# Nanobody substitutions at the surface of an ArsR-type domain

A glutamate at the end of a helix is the most distinctive residue of this site, and the starting nanobody surrounds it with polar and nonpolar side chains. Nearby lie a cluster of leucines and a second helix bearing charged residues. The target is an HTH ArsR-type domain-containing protein from Bacteroidota. Nothing here rests on measurement: every structure and every effect on binding is a computed prediction.

Target sequence: MKSINLNSEDLHTAASMLKVLGHPIRILIIELLDESSKMSVTEIFKALKIEQAIASHHLNTLKNKRILISERVGKNTYYSVSNL

Starting nanobody, 125 residues: QVQLVESGGGVVQPGRSLRLSCAASGSIGDLASMGWYRQAPGKQRELVASIIIAIEKENYADSVKGRFTISRDNSKNTMYLQMNSLKPEDTAVYYCYARFLVEDSAGNLGLATYWGQGTQVTVSS

The two are predicted to dock like this:
């Protein structure tokens, strides 16, 4: 059995991640991107049957925390999980 | 409650085809996605193919692109995996799954995942 060795910086990083992932919709977005590695804002809000504004809000939060990255292709913005 | 029943597995020669079926019974909310994972002995389980229902988006592992096709018959609540040009590397237990959008008692959205029991696919000469 392997124990986790946490210093104060690791604890801060873990707490920040738990804060971000403590919202049900953000968890759903991550689970969707696990199944489909790259999705547009439109695909995400349709897949989860939520309002576009709600999806955009949570996607921006995940991007600002560097959990997701985005790429603009034409009129669409696509999201994927960043390399962590 | 949801139950998934797989069928169509078997032993085939390389280069041949198989069609897996996954019949779902019951529902606990909106069906969000369905798909297939596989696991070979001593290896980690891997996603093979999936479909996100509301947008009809199909996703495939690179190792099966162009050979496998996922499809669904809405009238029968059944999903299929057409597996063409089978290789010995495709030998595995194949599991279907279904994910439902559900609300908990507090009104929070979640995904509930249900799995079949698995069906063996063996590709050997």

Residues are numbered sequentially along each chain, without an antibody numbering scheme. The target's glutamate is Glu35, met by the binder's Ser33, Leu47, Tyr97 and Arg99. Of the binder's three recognition loops, CDR1 also reaches target Lys49, CDR2 spans the stretch from Ser36 to Ala47, and CDR3 covers Leu28 and Leu48. Each variant carries one substitution in the best design so far.

## Leu109Phe

Binder Leu109, in CDR3, rests against target Leu28. Under the Leu109Phe variant, interaction with the target is predicted to be strongly disfavoured. No reliable binding geometry emerges. Both residues are hydrophobic, so the rigid ring may simply be the wrong shape here. Leucine stays.

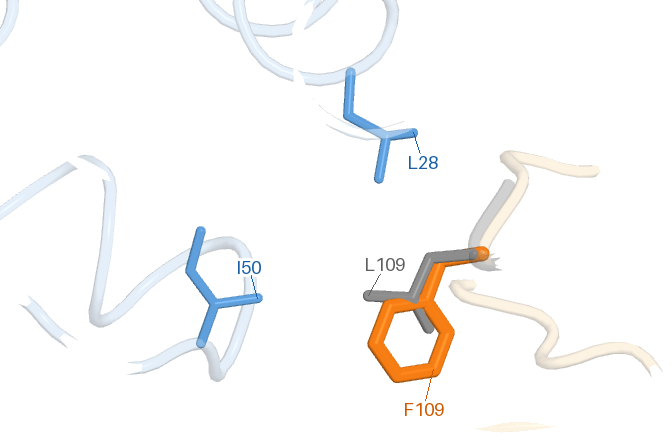
Leu109Phe is laid onto the earlier pose near target Leu28 and Ile50, with the old side chain gray, the new one orange and target residues blue. Here and below, any dashes link polar atoms that lie close in one sampled model; only those that persist from model to model count as bonds in the text.

## Arg99Phe

Binder Arg99, in CDR3, lies against target Glu35 and forms a salt bridge with it. Relative to the best design so far, Arg99Phe makes the modelled interaction much weaker, and the variant cannot be placed with confidence. Phenylalanine offers neither charge nor a hydrogen-bond donor, probably leaving the carboxylate poorly compensated. Arginine is retained.

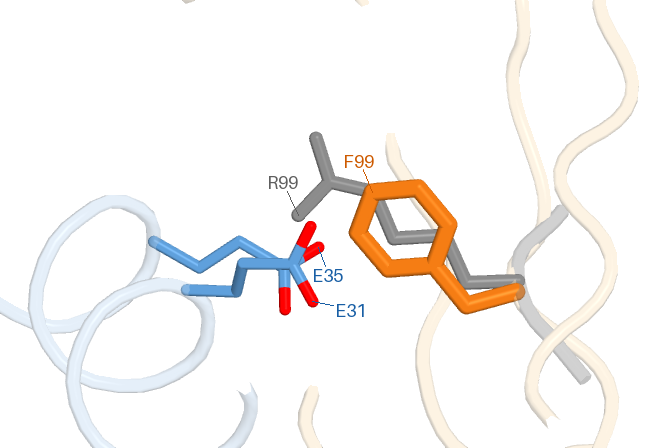
Arg99Phe is superimposed on the earlier pose beside target Glu31 and Glu35.

## Ile55Val

Binder Ile55, in CDR2, touches target Glu43 and Lys46. Here Ile55Val raises predicted binding and is carried forward.

Valine keeps both contacts with one carbon fewer. Around it, binder Ile52 reaches target Ser36, and binder Asn59 hydrogen-bonds to the Glu35 backbone. Binder Lys57 gives up its hydrogen bond to Ser36 but gains contact with Met39. The smaller side chain may let the whole loop settle more closely.

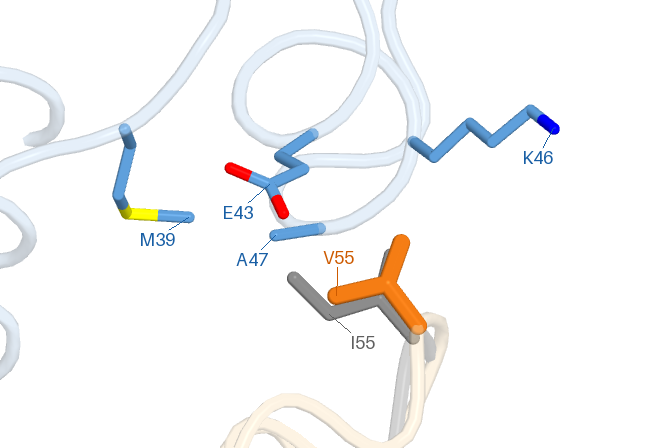
Ile55Val is shown with target Met39, Glu43, Lys46 and Ala47.

## Ser50Gly

Binder Ser50, in CDR2, sits against target Glu35. Variant Ser50Gly is predicted to be strongly affinity-lowering. Glycine makes no lasting contact with the target. Removing the side chain probably leaves a gap beside the glutamate and may loosen the backbone, so serine remains.

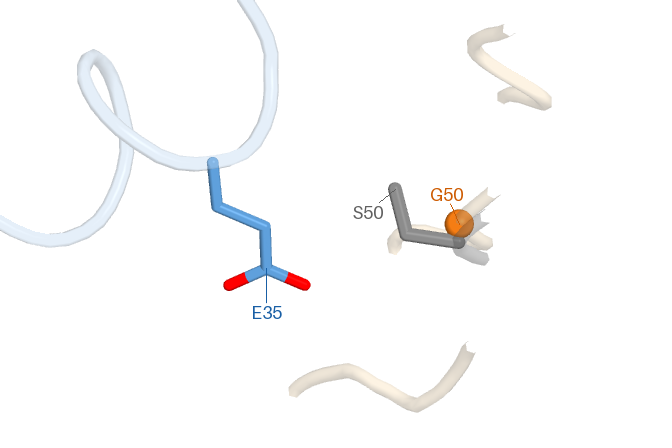
Ser50Gly is shown beside target Glu35.

## Ala32Asn

Binder Ala32, in CDR1, has no consistent contact with the target. Under the Ala32Asn variant, the computed interaction is favoured, and this becomes the best design so far. Asparagine only grazes target Leu32, Glu35 and Ala47. Its amide brings hydrogen-bonding groups within reach, but such light contacts do not by themselves explain the gain.

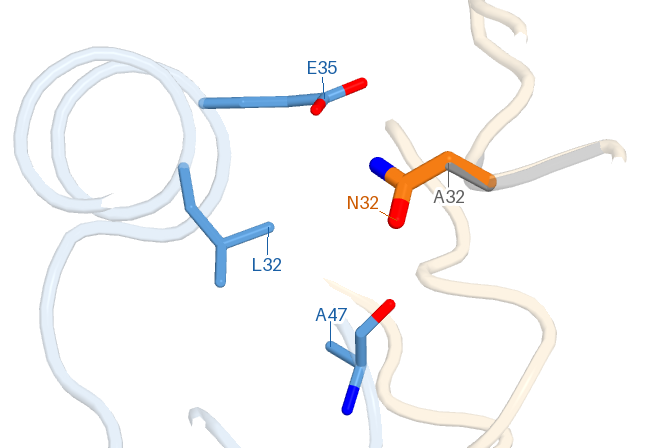
Ala32Asn is shown among target Leu32, Glu35 and Ala47.

## Leu109Lys

This substitution puts a charge at binder Leu109, which contacts target Leu28. Relative to the best design so far, Leu109Lys makes the predicted interaction neither appreciably stronger nor weaker.

Lysine lies against target Ile50 instead. Its flexible hydrocarbon stem can presumably find alternative packing while its charge stays in water, an adjustment unavailable to phenylalanine. With no clear gain, leucine is kept.

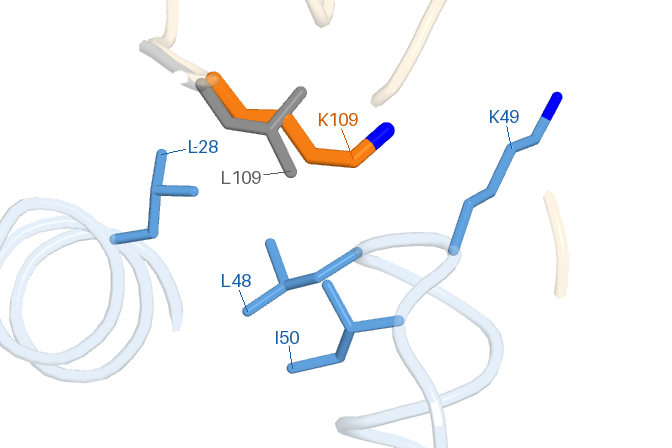
Leu109Lys is shown with target Leu28, Leu48, Lys49 and Ile50.

## Ser50Asn

Binder Ser50 now both touches target Glu35 and hydrogen-bonds to its backbone. Here Ser50Asn keeps modelled binding about steady and is not adopted.

Asparagine preserves the backbone bond, and binder Asn59 gains a hydrogen bond to target Ser36. However, binder Leu47 loses contact with Glu35, and binder Lys57 loses its packing and salt bridge with Glu43. A small polar residue seems acceptable here, with gains and losses roughly cancelling.

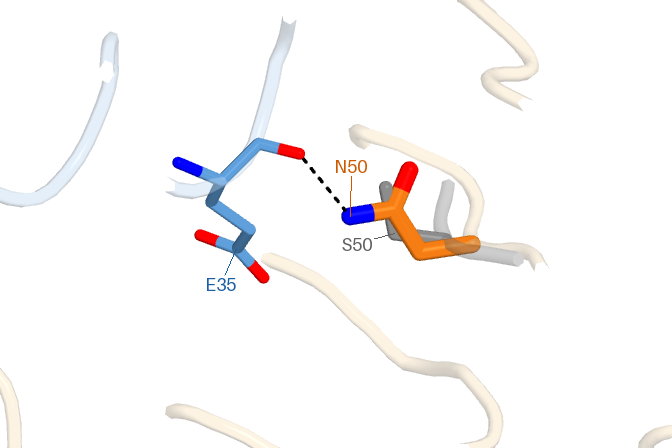
Ser50Asn is shown next to target Glu35.

## Lys57His

Binder Lys57, in CDR2, lies along target Met39 and Glu43, forms a salt bridge with Glu43 and hydrogen-bonds to the Lys38 backbone. Variant Lys57His is computed to be sharply affinity-lowering, with no dependable bound arrangement. Histidine is shorter and mostly uncharged at neutral pH, so it probably replaces neither the reach nor the charge of lysine, which stays.

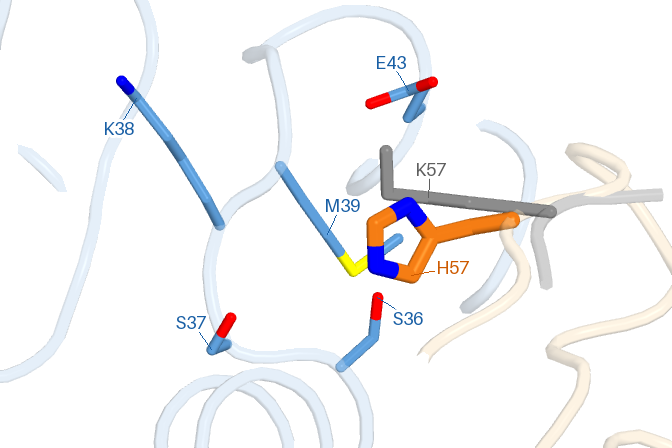
Lys57His is overlaid on the earlier pose with target Ser36, Ser37, Lys38, Met39 and Glu43.

## Leu111Phe

Binder Leu111, in CDR3, contacts target Leu28 and Glu31. Under the Leu111Phe variant, interaction with the target is predicted to be favoured, and the substitution joins Ile55Val and Ala32Asn.

The ring keeps the old contacts and extends to target Leu32 and Leu48. Binder Asn59 gains a hydrogen bond to Ser36, while binder Ser50 loses its bond to the Glu35 backbone and binder Ile52 withdraws from Leu32 and Glu35. Fuller burial of the leucine cluster probably outweighs these losses.

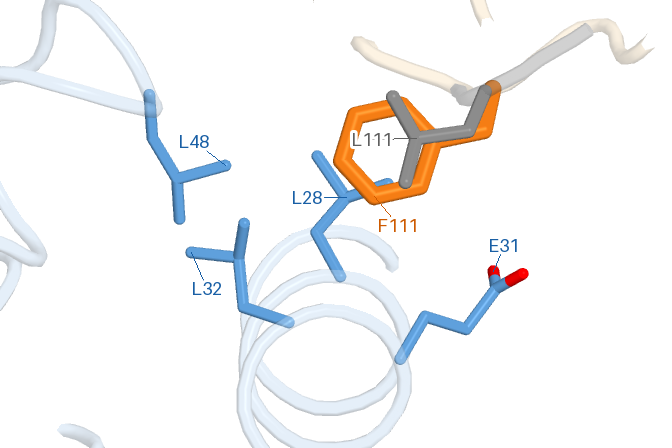
Leu111Phe is shown with target Leu28, Glu31, Leu32 and Leu48.

## Ala54Leu

Binder Ala54, in CDR2, just brushes target Lys46 and Ala47. Relative to the best design so far, Ala54Leu makes the expected interaction much weaker, and no trustworthy complex is obtained. The branched side chain may crowd the end of the target helix, though there are no contacts to confirm this. Alanine is kept.

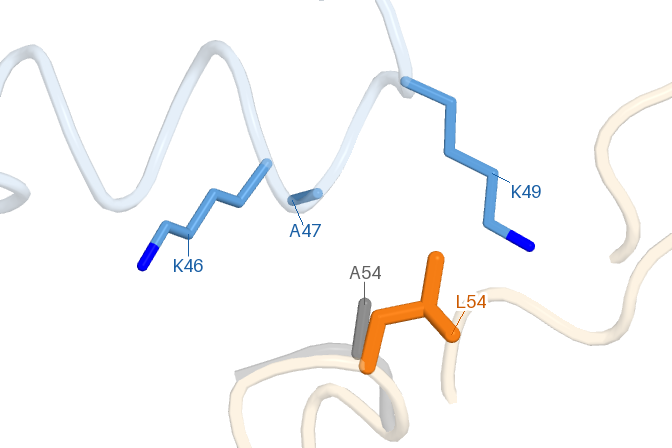
Ala54Leu is placed on the earlier pose near target Lys46, Ala47 and Lys49.

## Gly110Val

Binder Gly110, in CDR3, makes only glancing contact with target Leu28. Here Gly110Val keeps predicted binding roughly steady, and glycine remains.

Valine also just skims Leu28. Binder Tyr97 and Arg99 gain packing against Glu35 and binder Lys57 bonds to the Lys38 backbone, but binder Leu109 leaves Leu28. The added atoms appear to rearrange neighbours without burying much surface themselves.

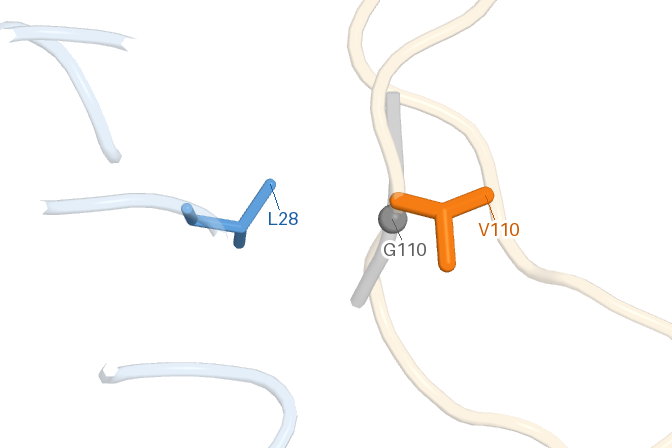
Gly110Val is shown beside target Leu28.

## Asn32Lys

In the best design so far, binder Asn32 hydrogen-bonds to the backbone of target Ala47. Variant Asn32Lys is modelled as strongly affinity-lowering and is set aside.

Lysine loses that bond, lying instead against target Leu32 and forming a salt bridge with Glu35. Binder Ser50 also bonds to the Glu35 backbone, and binder Ile52 gains contact with Glu35 and Ser36. Added contacts are therefore no guarantee of improvement. Burying another charge near a glutamate already paired with binder Arg99 may cost more than it returns.

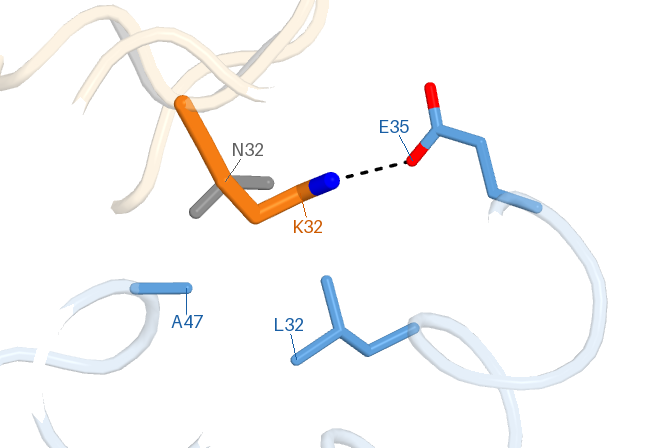
Asn32Lys is shown with target Leu32, Glu35 and Ala47.

## Phe111Ile

Binder Phe111 spans target Leu28, Glu31, Leu32 and Leu48. Under the Phe111Ile variant, the computed interaction is disfavoured, so phenylalanine stays.

Isoleucine reaches only Leu28. Binder Ile52 shifts from Met39 back to Leu32 and Glu35, and binder Ser50 recovers its backbone bond, evidently without making up the difference. Together with the leucine result, this suggests that the position needs the breadth of a ring as well as hydrophobicity.

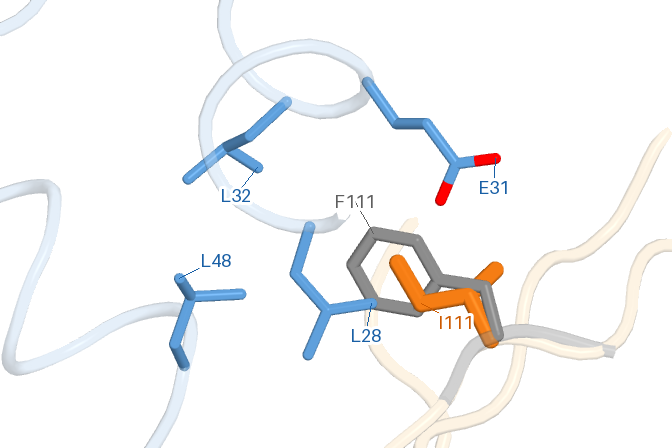
Phe111Ile is shown with target Leu28, Glu31, Leu32 and Leu48.

## Ala54Trp

Binder Ala54, lightly touching target Lys46 and Ala47, is now replaced by the largest side chain. Relative to the best design so far, Ala54Trp makes the predicted interaction weaker and is not kept.

Tryptophan rests on target Lys49, and binder Ser50 gains a hydrogen bond to Glu35. The penalty is smaller than with leucine, so volume alone cannot explain it. Both may fit poorly, with the ring recovering something by lying against the lysine.

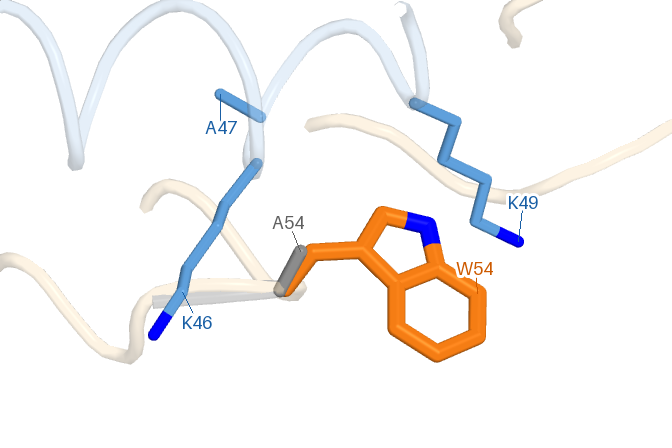
Ala54Trp is shown near target Lys46, Ala47 and Lys49.

## Gly110Met

Binder Gly110, at the fringe of target Leu28, next receives a long, flexible side chain. Here Gly110Met leaves modelled binding essentially unchanged, and glycine is again retained. Methionine scarcely meets Leu28, although binder Leu101 gains contact with it. As with valine, the side chain probably points largely away from the interface.

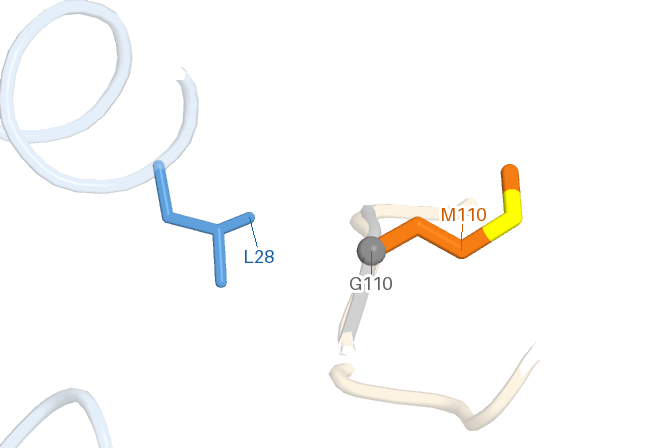
Gly110Met is shown next to target Leu28.

## Asn32Gly

This substitution removes the side chain of binder Asn32, the residue bonded to the backbone of target Ala47. Variant Asn32Gly is predicted to be affinity-lowering, so asparagine stays.

Glycine holds no persistent target contact. Binder Ile52 and Tyr97 gain packing on Glu35, while Ile52 loses Met39. Since alanine, lysine and glycine all fare worse than asparagine, a compact, neutral hydrogen-bonding group seems to suit this position.

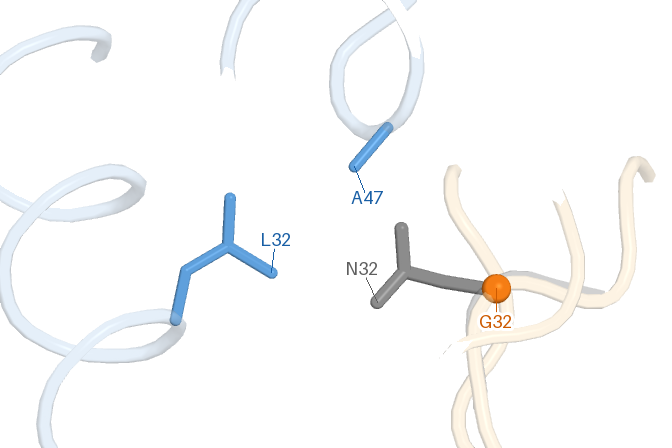
Asn32Gly is shown with target Leu32 and Ala47.

## Ser50Ile

Binder Ser50 lies against target Glu35 in the best design so far. Under the Ser50Ile variant, interaction with the target is expected to be disfavoured, and serine is retained.

Isoleucine still touches Glu35. Binder Ile52 gains contact with Leu32 and binder Tyr97 with Glu35, while binder Asn59 trades its hydrogen bond to Ser36 for one to the Glu35 backbone. Across the variants here, filling the space seems better than leaving it empty, and filling it with a polar group better still.

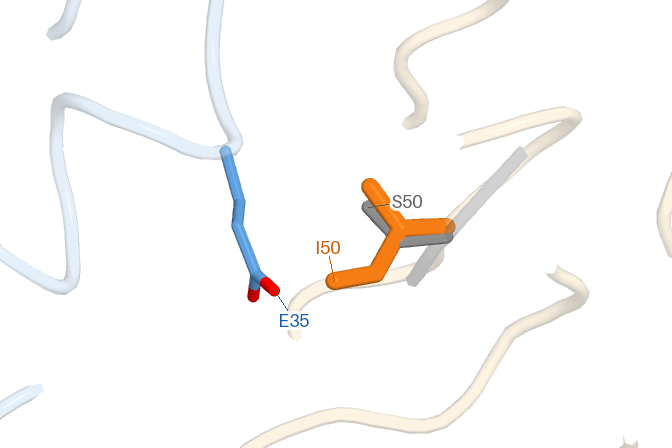
Ser50Ile is shown beside target Glu35.

## The resulting design

The best design overall is Ala32Asn/Ile55Val/Leu111Phe. It is predicted to bind far better than the starting nanobody, although confidence in its modelled interface is only moderate.

Final sequence: QVQLVESGGGVVQPGRSLRLSCAASGSIGDLNSMGWYRQAPGKQRELVASIIIAVEKENYADSVKGRFTISRDNSKNTMYLQMNSLKPEDTAVYYCYARFLVEDSAGNLGFATYWGQGTQVTVSS

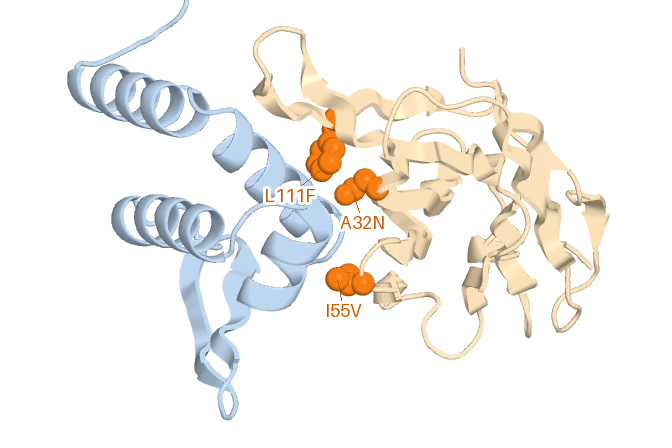
The whole final complex is shown with the target pale blue, the binder pale orange and the side chains that differ from the start as orange spheres.

## What the target wants from a binder

The predictions favour polar partners around target Glu35: a salt bridge from binder Arg99, hydrogen bonds from Ser33 and Tyr97, and serine or asparagine at position 50. Target Glu43 appears best served by the long, positive Lys57, with a compact valine at binder position 55. The backbone of target Ala47 suits the neutral amide of Asn32. Binder Asp30 pairs with target Lys49, and Asn59 with target Ser36, though neither position was varied.

On the hydrophobic side, the predictions favour phenylalanine at binder position 111, covering target Leu28, Leu32 and Leu48. Position 109 accepts leucine or lysine, and position 110 tolerates valine or methionine without benefit.

The binder changes to avoid, on the same computed evidence, are loss of the long basic side chains at 57 and 99, bulk at 54, phenylalanine at 109, a smaller aliphatic residue at 111, lysine or glycine at 32, and glycine or isoleucine at 50.